The target was the divalent-cation tolerance protein CutA from Lacipirellulaceae.

Target sequence: MLLEVTTTTGDRAIAERIAAELVDKRLAACVQITGPATSSYHWDGAIEITEEWLCTAKSSDDHWGAIQEVVSRLHPYDVPELIATEIVRVSDAYGAWLRRELASVEG

Starting nanobody, numbered sequentially along the chain: QVQLQESGGGSVQAGGSLKLSCAASGRPISDFAMGWFRQAPGQDREFVATIKRSGITNYADSVKGRFTISRDNAKNTGYLQMNSLKPEDTAVYYCAASTHPKASEERYFQYWGQGTQVTVSS

Structure prediction before any mutation:
């Protein structure tokens, strides 16, 4: 099952480090860094507004555990966002490329 | 909603060891990221160590290899083991806690103890 996995951070350099390691280890075929994004949420009785960068990886179920390990180690947040959505449709050529890149993991 | 009380400070000669404790009341420490910070006279408060809710630890370069942060959820207490102490480690040490999921910076620590003095003589 192909996944799109997203984490966010307030430091673009951290997003870049996560992206580099996920691609280097073939845990993602492609990682996109987008932003800045405005994050809004409740904190300490008020709405906090912060700037963040999204790190979005094209990957699969087989790599979910290893992605969690990389993010847990590299991400400075106590409880970082790490969510996955299923890629329910993908073009044939792009899907073949994704699967090839993810299957190239060397032991 | 959580109250923190440091203990274990004192005077020690260089090369010695101390273990600081941070007793929490009001809420379980498992709800928080925990941290230790220190402030020497006339200086800004500086980061020493943190432990995430996951158990992952981080240290300032100046204490890495000498200090160990830990916690015991059953005793509701955090700890800082300080070994190979140097005169430069002399400071008031503060225990701090945060519920913020992004707690990686001092500004997100919302609960603080009163501090305990550590003095390292040469």
């Amino acid at each position: 099952m192909l996944l799109e996995v997203t984490t966010t951070t307030g430091d673009r350099a951290i997003a870049e480090r996560i992206a580099a390691e996920l691609v280097d280890k073939r845990l993602a075929a492609c990682v996109q860094i987008t932003g800045p994004a405005t994050s809004s949420y409740h904190w300490d009785g008020a709405i906090e507004i912060t700037e963040e960068w999204l790190c979005t990886a094209k990957s699969s179920d087989d790599h979910w555990g290893a992605i969690q390990e990389v993010v847990s180690r590299l991400h400075p947040y106590d409880v970082p966002e790490l969510i996955a959505t299923e890629i329910v449709r993908v073009s044939d050529a792009y899907g073949a490329w994704l699967r090839r890149e993810l299957a190239s993991v060397e032991g | 909603q959580v109250q923190l009380q440091e203990s274990g400070g004192g005077s020690v000669q260089a090369g010695g060891s101390l273990k600081l404790s941070c007793a929490a009341s009001g809420r379980p420490i498992s709800d928080f990221a925990m941290g230790w910070f220190r402030q020497a006279p006339g200086q800004d408060r500086e980061f020493v160590a943190t432990i995430k809710r996951s158990g992952i630890t981080n240290y300032a370069d100046s204490v890495k290899g000498r200090f160990t942060i830990s916690r015991d959820n059953a005793k509701n207490t955090g700890y800082l083991q300080m070994n190979s102490l140097k005169p430069e480690d002399t400071a008031v040490y503060y225990c701090a806690a945060s519920t913020h999921p992004k707690a990686s910076e001092e500004r997100y620590f919302q609960y603080w103890g009163q501090g305990t003095q550590v003095t390292v003589s040469s």

All structures and binding effects described here were computed, not measured in a laboratory.

The first variant changed the starting binder by R53→S in CDR2 and H100→D in CDR3. R53 had formed a salt bridge with target D78, and H100 had hydrogen-bonded to target Y41 and E48. Against the start, predicted binding was worse, so the start remained the parent, the best design so far. No reliable complex emerged. Removing a positive charge and adding a negative one may have suited this acidic surface poorly.

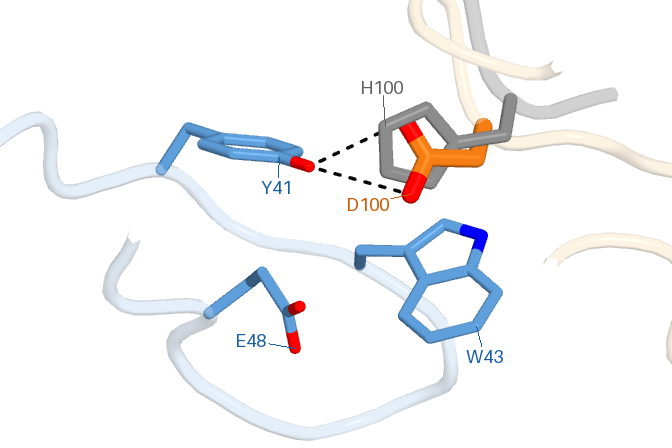
H100→D near target Y41, W43 and E48, with the old side chain gray, the new one orange and target residues blue. In every panel, a dashed line is a polar contact in that particular model; the text goes by what most predictions agree on, which may be fewer bonds.

Next came H100→N and Q110→N, at two CDR3 positions that both rested on target W43. Applied to the parent, the pair was predicted to favor binding and was carried forward. N100 kept the hydrogen bond to target Y41, and N110 added one to target D44. Binder T99 gained a hydrogen bond to W43 and binder A103 a backbone bond to target D78, although binder K102 lost its bonds to target Y41 and T50. The compact amides may have let the loop settle differently.

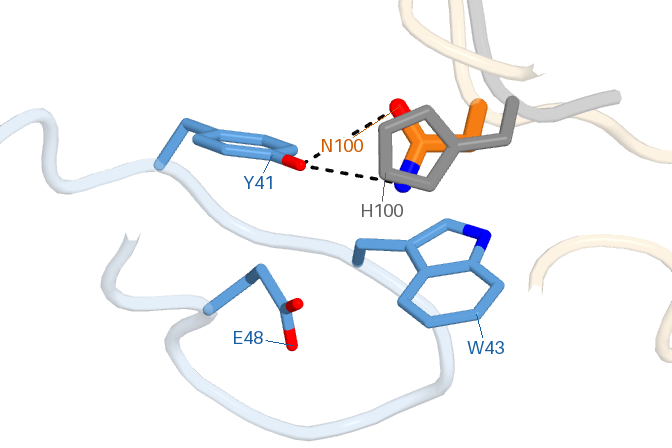
H100→N beside target Y41, W43 and E48.

I56→F replaced a CDR2 residue lying against target S72, while T99→H replaced the hydrogen-bond partner of target W43. Predicted binding worsened. F56 reached target R73 as well, but H99 merely leaned on W43, and binder N110 packed less against target D44. The lost hydrogen bond may have outweighed the extra contact.

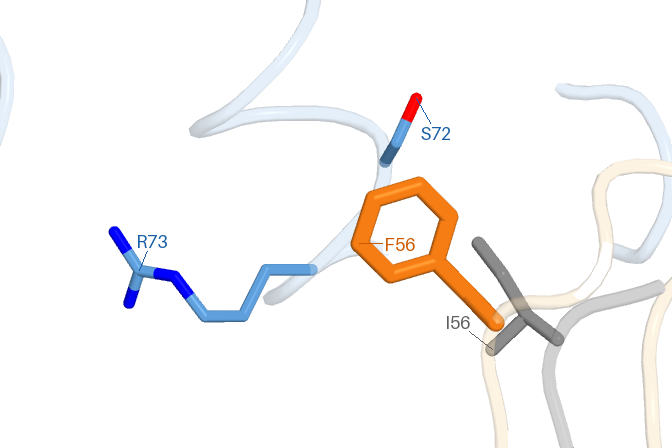
I56→F beside target S72 and R73.

T99→Y, A103→I and Y108→A altered three CDR3 residues. T99 and Y108 had touched target W43, and A103 had bonded to the backbone of target D78. With these changes, the binder was predicted to bind far more loosely. Its placement was uncertain, so crowding at 99 or 103 and lost packing at 108 were only possible explanations.

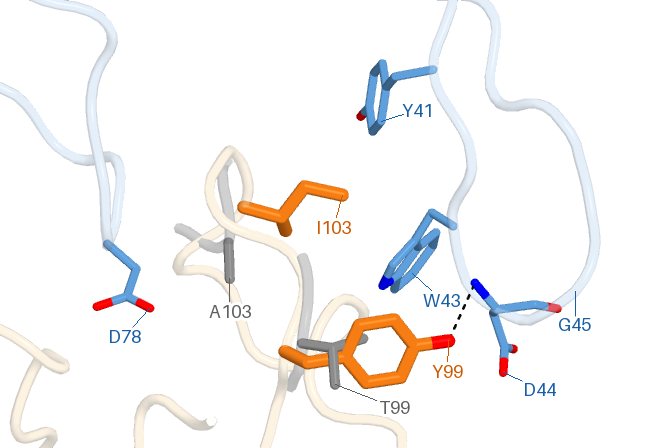
A103→I and T99→Y near target Y41, W43, D44 and D78.

R53→N, K102→V and A103→P were tried together. R53 and A103 had engaged target D78, while K102 had lain against target Y41 and Y77 and paired with E52. Relative to the parent, the prediction was far worse, with no dependable binding geometry. Neither salt bridge could survive these changes, and proline lacks a backbone NH, so several causes were plausible.

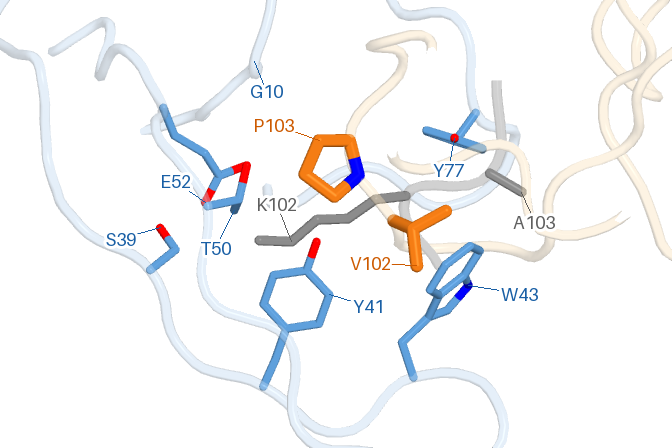
K102→V and A103→P near target Y41, T50, E52 and Y77.

N100→K and P101→V changed neighbors in CDR3. N100 had bonded to target Y41, and P101 to the backbone of target D78 and V79. Together they were predicted to disfavor binding strongly. The complex could not be modelled with confidence. Lysine may have been too long, or the loop may have needed proline's rigidity.

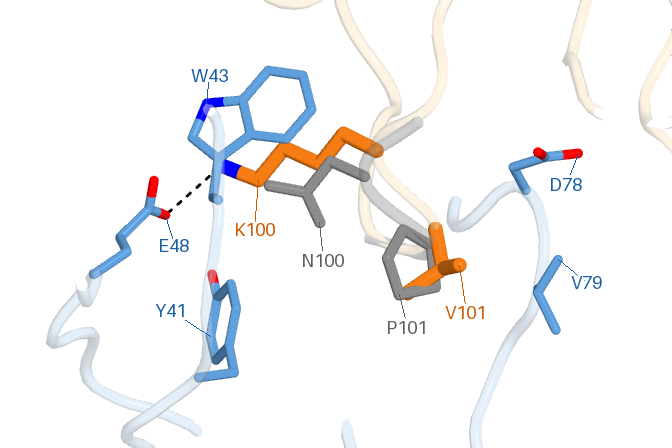
N100→K and P101→V near target Y41, W43, D78 and V79.

Another variant combined T99→D, S104→E and Y108→R. T99 and Y108 had contacted target W43, and S104 had touched target P76. Predicted binding improved, and this became the parent. D99 kept the hydrogen bond to W43, E104 extended to target Y77, and R108 stayed on W43 while bonding to target T50. The longer side chains probably added enough to offset a lost salt bridge between binder R107 and target E48.

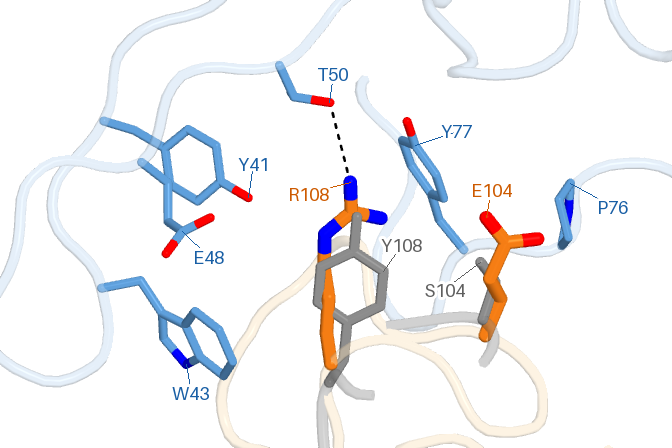
Y108→R and S104→E near target W43, T50, P76 and Y77.

S30→G, R108→E and N110→E followed. S30 in CDR1 had made no lasting contact, whereas R108 and N110 had flanked target W43 and bonded to target T50 and D44, respectively. Once they were introduced, the binder was expected to hold the target much more weakly. No trustworthy pose was found. The new glutamates may have been repelled by target D44 and E48.

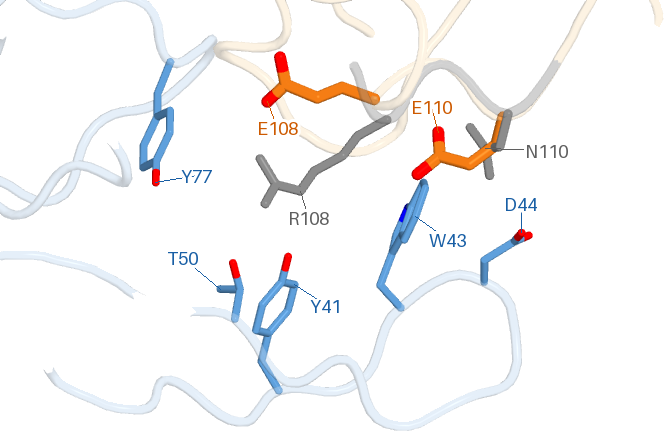
R108→E and N110→E laid onto the parent's pose, near target W43, D44 and T50.

F32→Q changed a CDR1 residue that only grazed target D78, and A103→D changed one bonded to that residue's backbone. Compared with the parent, predicted binding was far worse, and the binder had no clear position. A carboxylate so near D78 was a likely liability, though F32 may also have supported the binder's own fold.

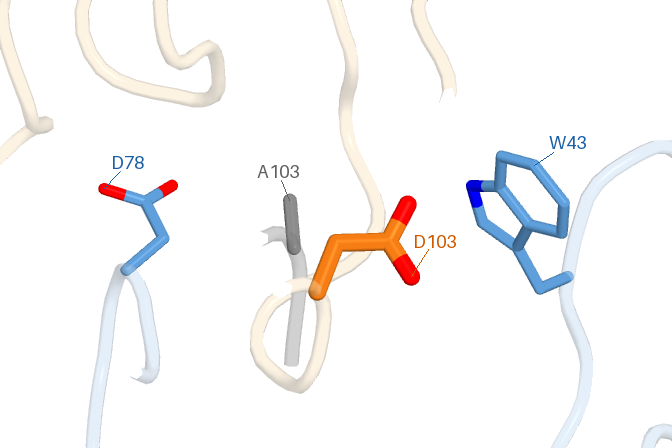
A103→D near target W43 and D78.

A33→R and S98→L enlarged two small residues. A33 in CDR1 had rested on target D78, and S98 in CDR3 had brushed target W43 and D78. On the parent, the pair was predicted to hinder binding severely. R33 formed a salt bridge with D78 and L98 packed against W43, but binder K52 lost its backbone bond to target H75 and its packing against Y77, and binder R53 no longer packed against D78. The new contacts apparently displaced established ones.

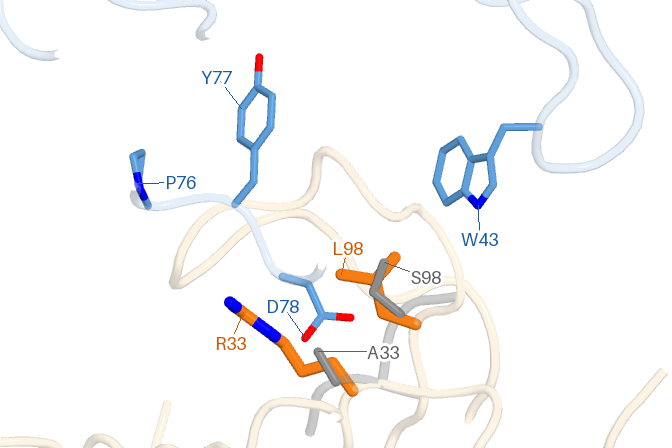
A33→R and S98→L near target W43, P76, Y77 and D78.

A103→L and N110→D changed the residues bonded to target D78 and D44, respectively. Modelled binding deteriorated sharply. L103 kept its backbone bond, and D110 bonded to target W43 but placed a negative charge beside D44. Binder D99 and N100 lost their bonds to target W43 and Y41. Charge repulsion, perhaps with leucine's bulk, may have shifted the loop.

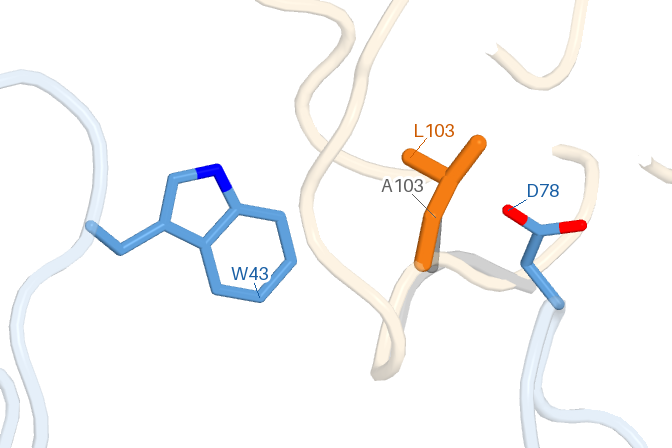
A103→L near target W43 and D78.

F32→I, N100→S and R108→L were then combined. F32 had scarcely met target D78, while N100 and R108 had bonded to target Y41 and T50. The resulting binder was predicted to bind much less tightly. I32 remained peripheral, and S100 and L108 still touched target W43, but both hydrogen bonds were gone. Packing alone seemed insufficient, even with the salt bridge between binder R107 and target E48 restored.

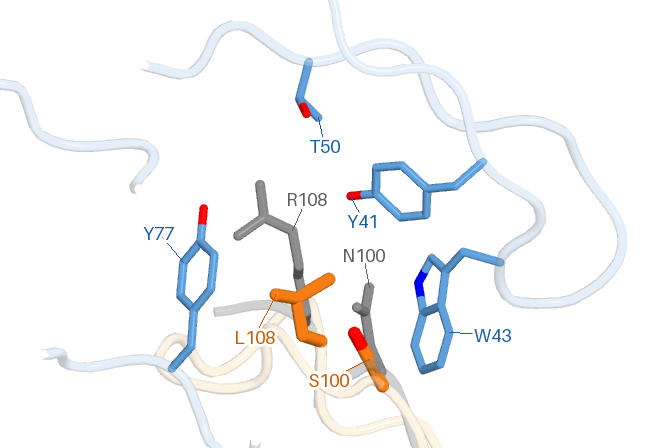
R108→L and N100→S near target Y41, W43 and T50.

D99→Y and N100→T replaced the hydrogen-bond partners of target W43 and Y41. Against the parent, the computed result was far worse. Y99 made no steady contact, and T100 touched only W43. Binder R108 traded target T50 for Y41 and E48, which apparently did not make up for the two lost bonds.

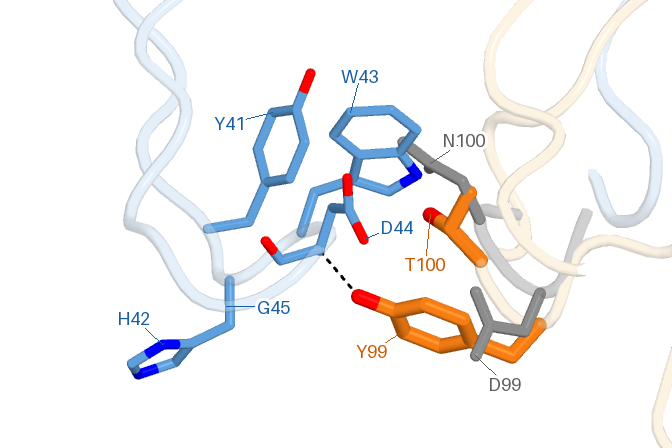
N100→T and D99→Y near target Y41, W43 and D44.

E104→L and N110→I made two polar positions hydrophobic. E104 had lain against target P76 and Y77, and N110 had bonded to target D44. Applied together, they were predicted to disfavor binding. L104 hardly reached P76, and I110 kept its packing but could not supply the side-chain hydrogen bond. Binder A103 and R108 also lost their bonds to target D78 and T50, suggesting that the polar residues had helped position the loop.

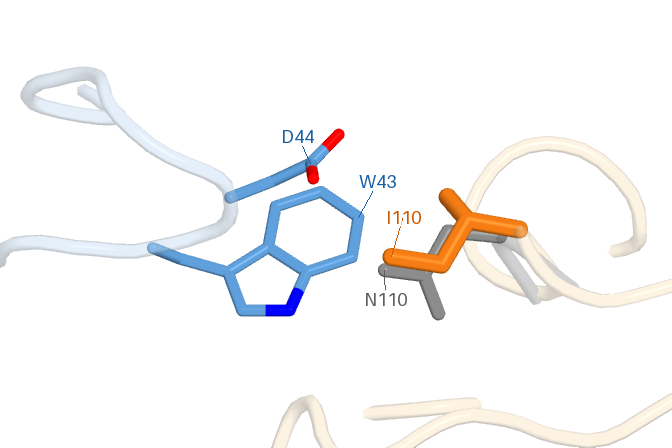
N110→I beside target W43 and D44.

A33→Y and F109→W introduced larger aromatic side chains. A33 had touched target D78, while F109 in CDR3 had no steady target contact. Predicted binding improved, and both changes were kept. Y33 still rested on D78, and W109 stayed clear of the target. The contacts did not explain the gain, though better support for the loops was possible.

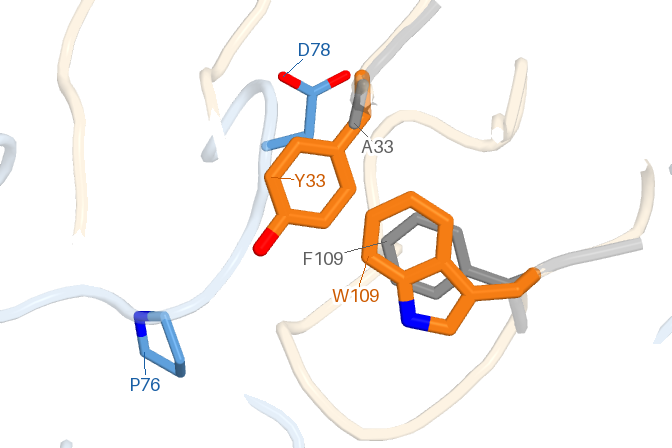
A33→Y and F109→W, with target P76 and D78.

K52→Q, K102→H and R108→L replaced three basic residues. K52 in CDR2 had bonded to the backbone of target H75 and Y77, K102 had paired with target E52, and R108 had bonded to target T50. With these adopted, the binder was predicted to bind far more loosely, and no convincing complex formed. Losing so much positive charge against an acidic surface was a plausible cause.

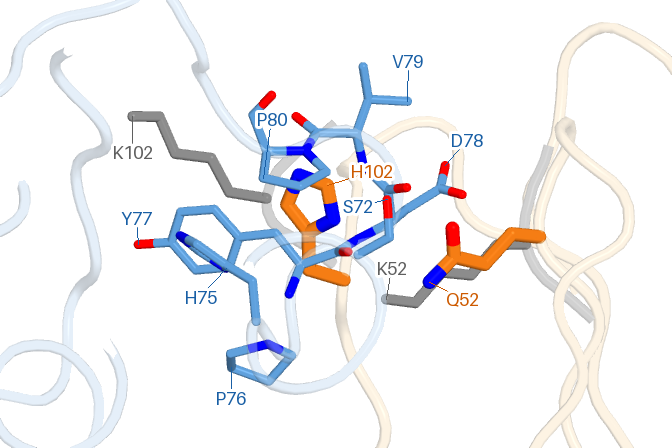
K102→H and K52→Q laid onto the parent's pose, near target H75, Y77 and D78.

The best design overall carried A33→Y, T99→D, H100→N, S104→E, Y108→R, F109→W and Q110→N. It was predicted to bind far better than the start, with a confidently modelled interface.

Final sequence: QVQLQESGGGSVQAGGSLKLSCAASGRPISDFYMGWFRQAPGQDREFVATIKRSGITNYADSVKGRFTISRDNAKNTGYLQMNSLKPEDTAVYYCAASDNPKAEEERRWNYWGQGTQVTVSS

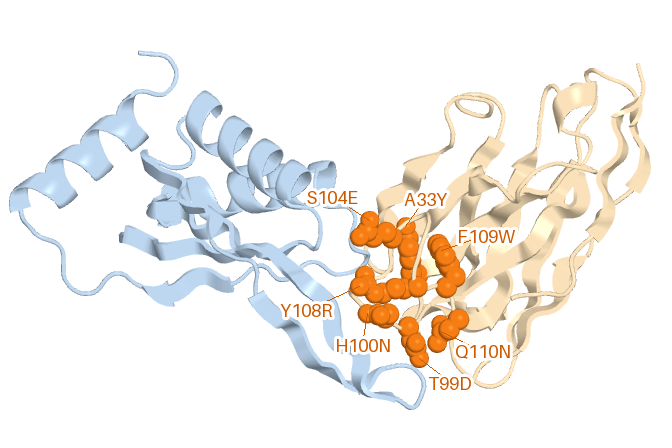
The whole final complex, with the target pale blue, the binder pale orange and the changed side chains as orange spheres.

Because changes always came in groups, the preferences at single positions remained inferences. Around target Y41, W43, D44 and T50, the predictions favored side chains that could hydrogen-bond: compact polar residues at binder 99, 100 and 110, and arginine at 108. Along target H75 to V79, they favored keeping binder K52 and R53, with P101 and a small A103 pairing backbone to backbone, E104 against target P76 and Y77, and Y33 against target D78. Binder K102 supplied the positive partner for target E52.

The predictions argued against removing these basic residues, enlarging binder 99 or 103, placing acids at binder 100, 103, 108 or 110, and trading hydrogen bonds for hydrophobic packing. Acidic residues were accepted at binder 99 and 104, while a new salt bridge from 33 did not rescue its variant, so the position of a charge appeared to matter as much as its sign.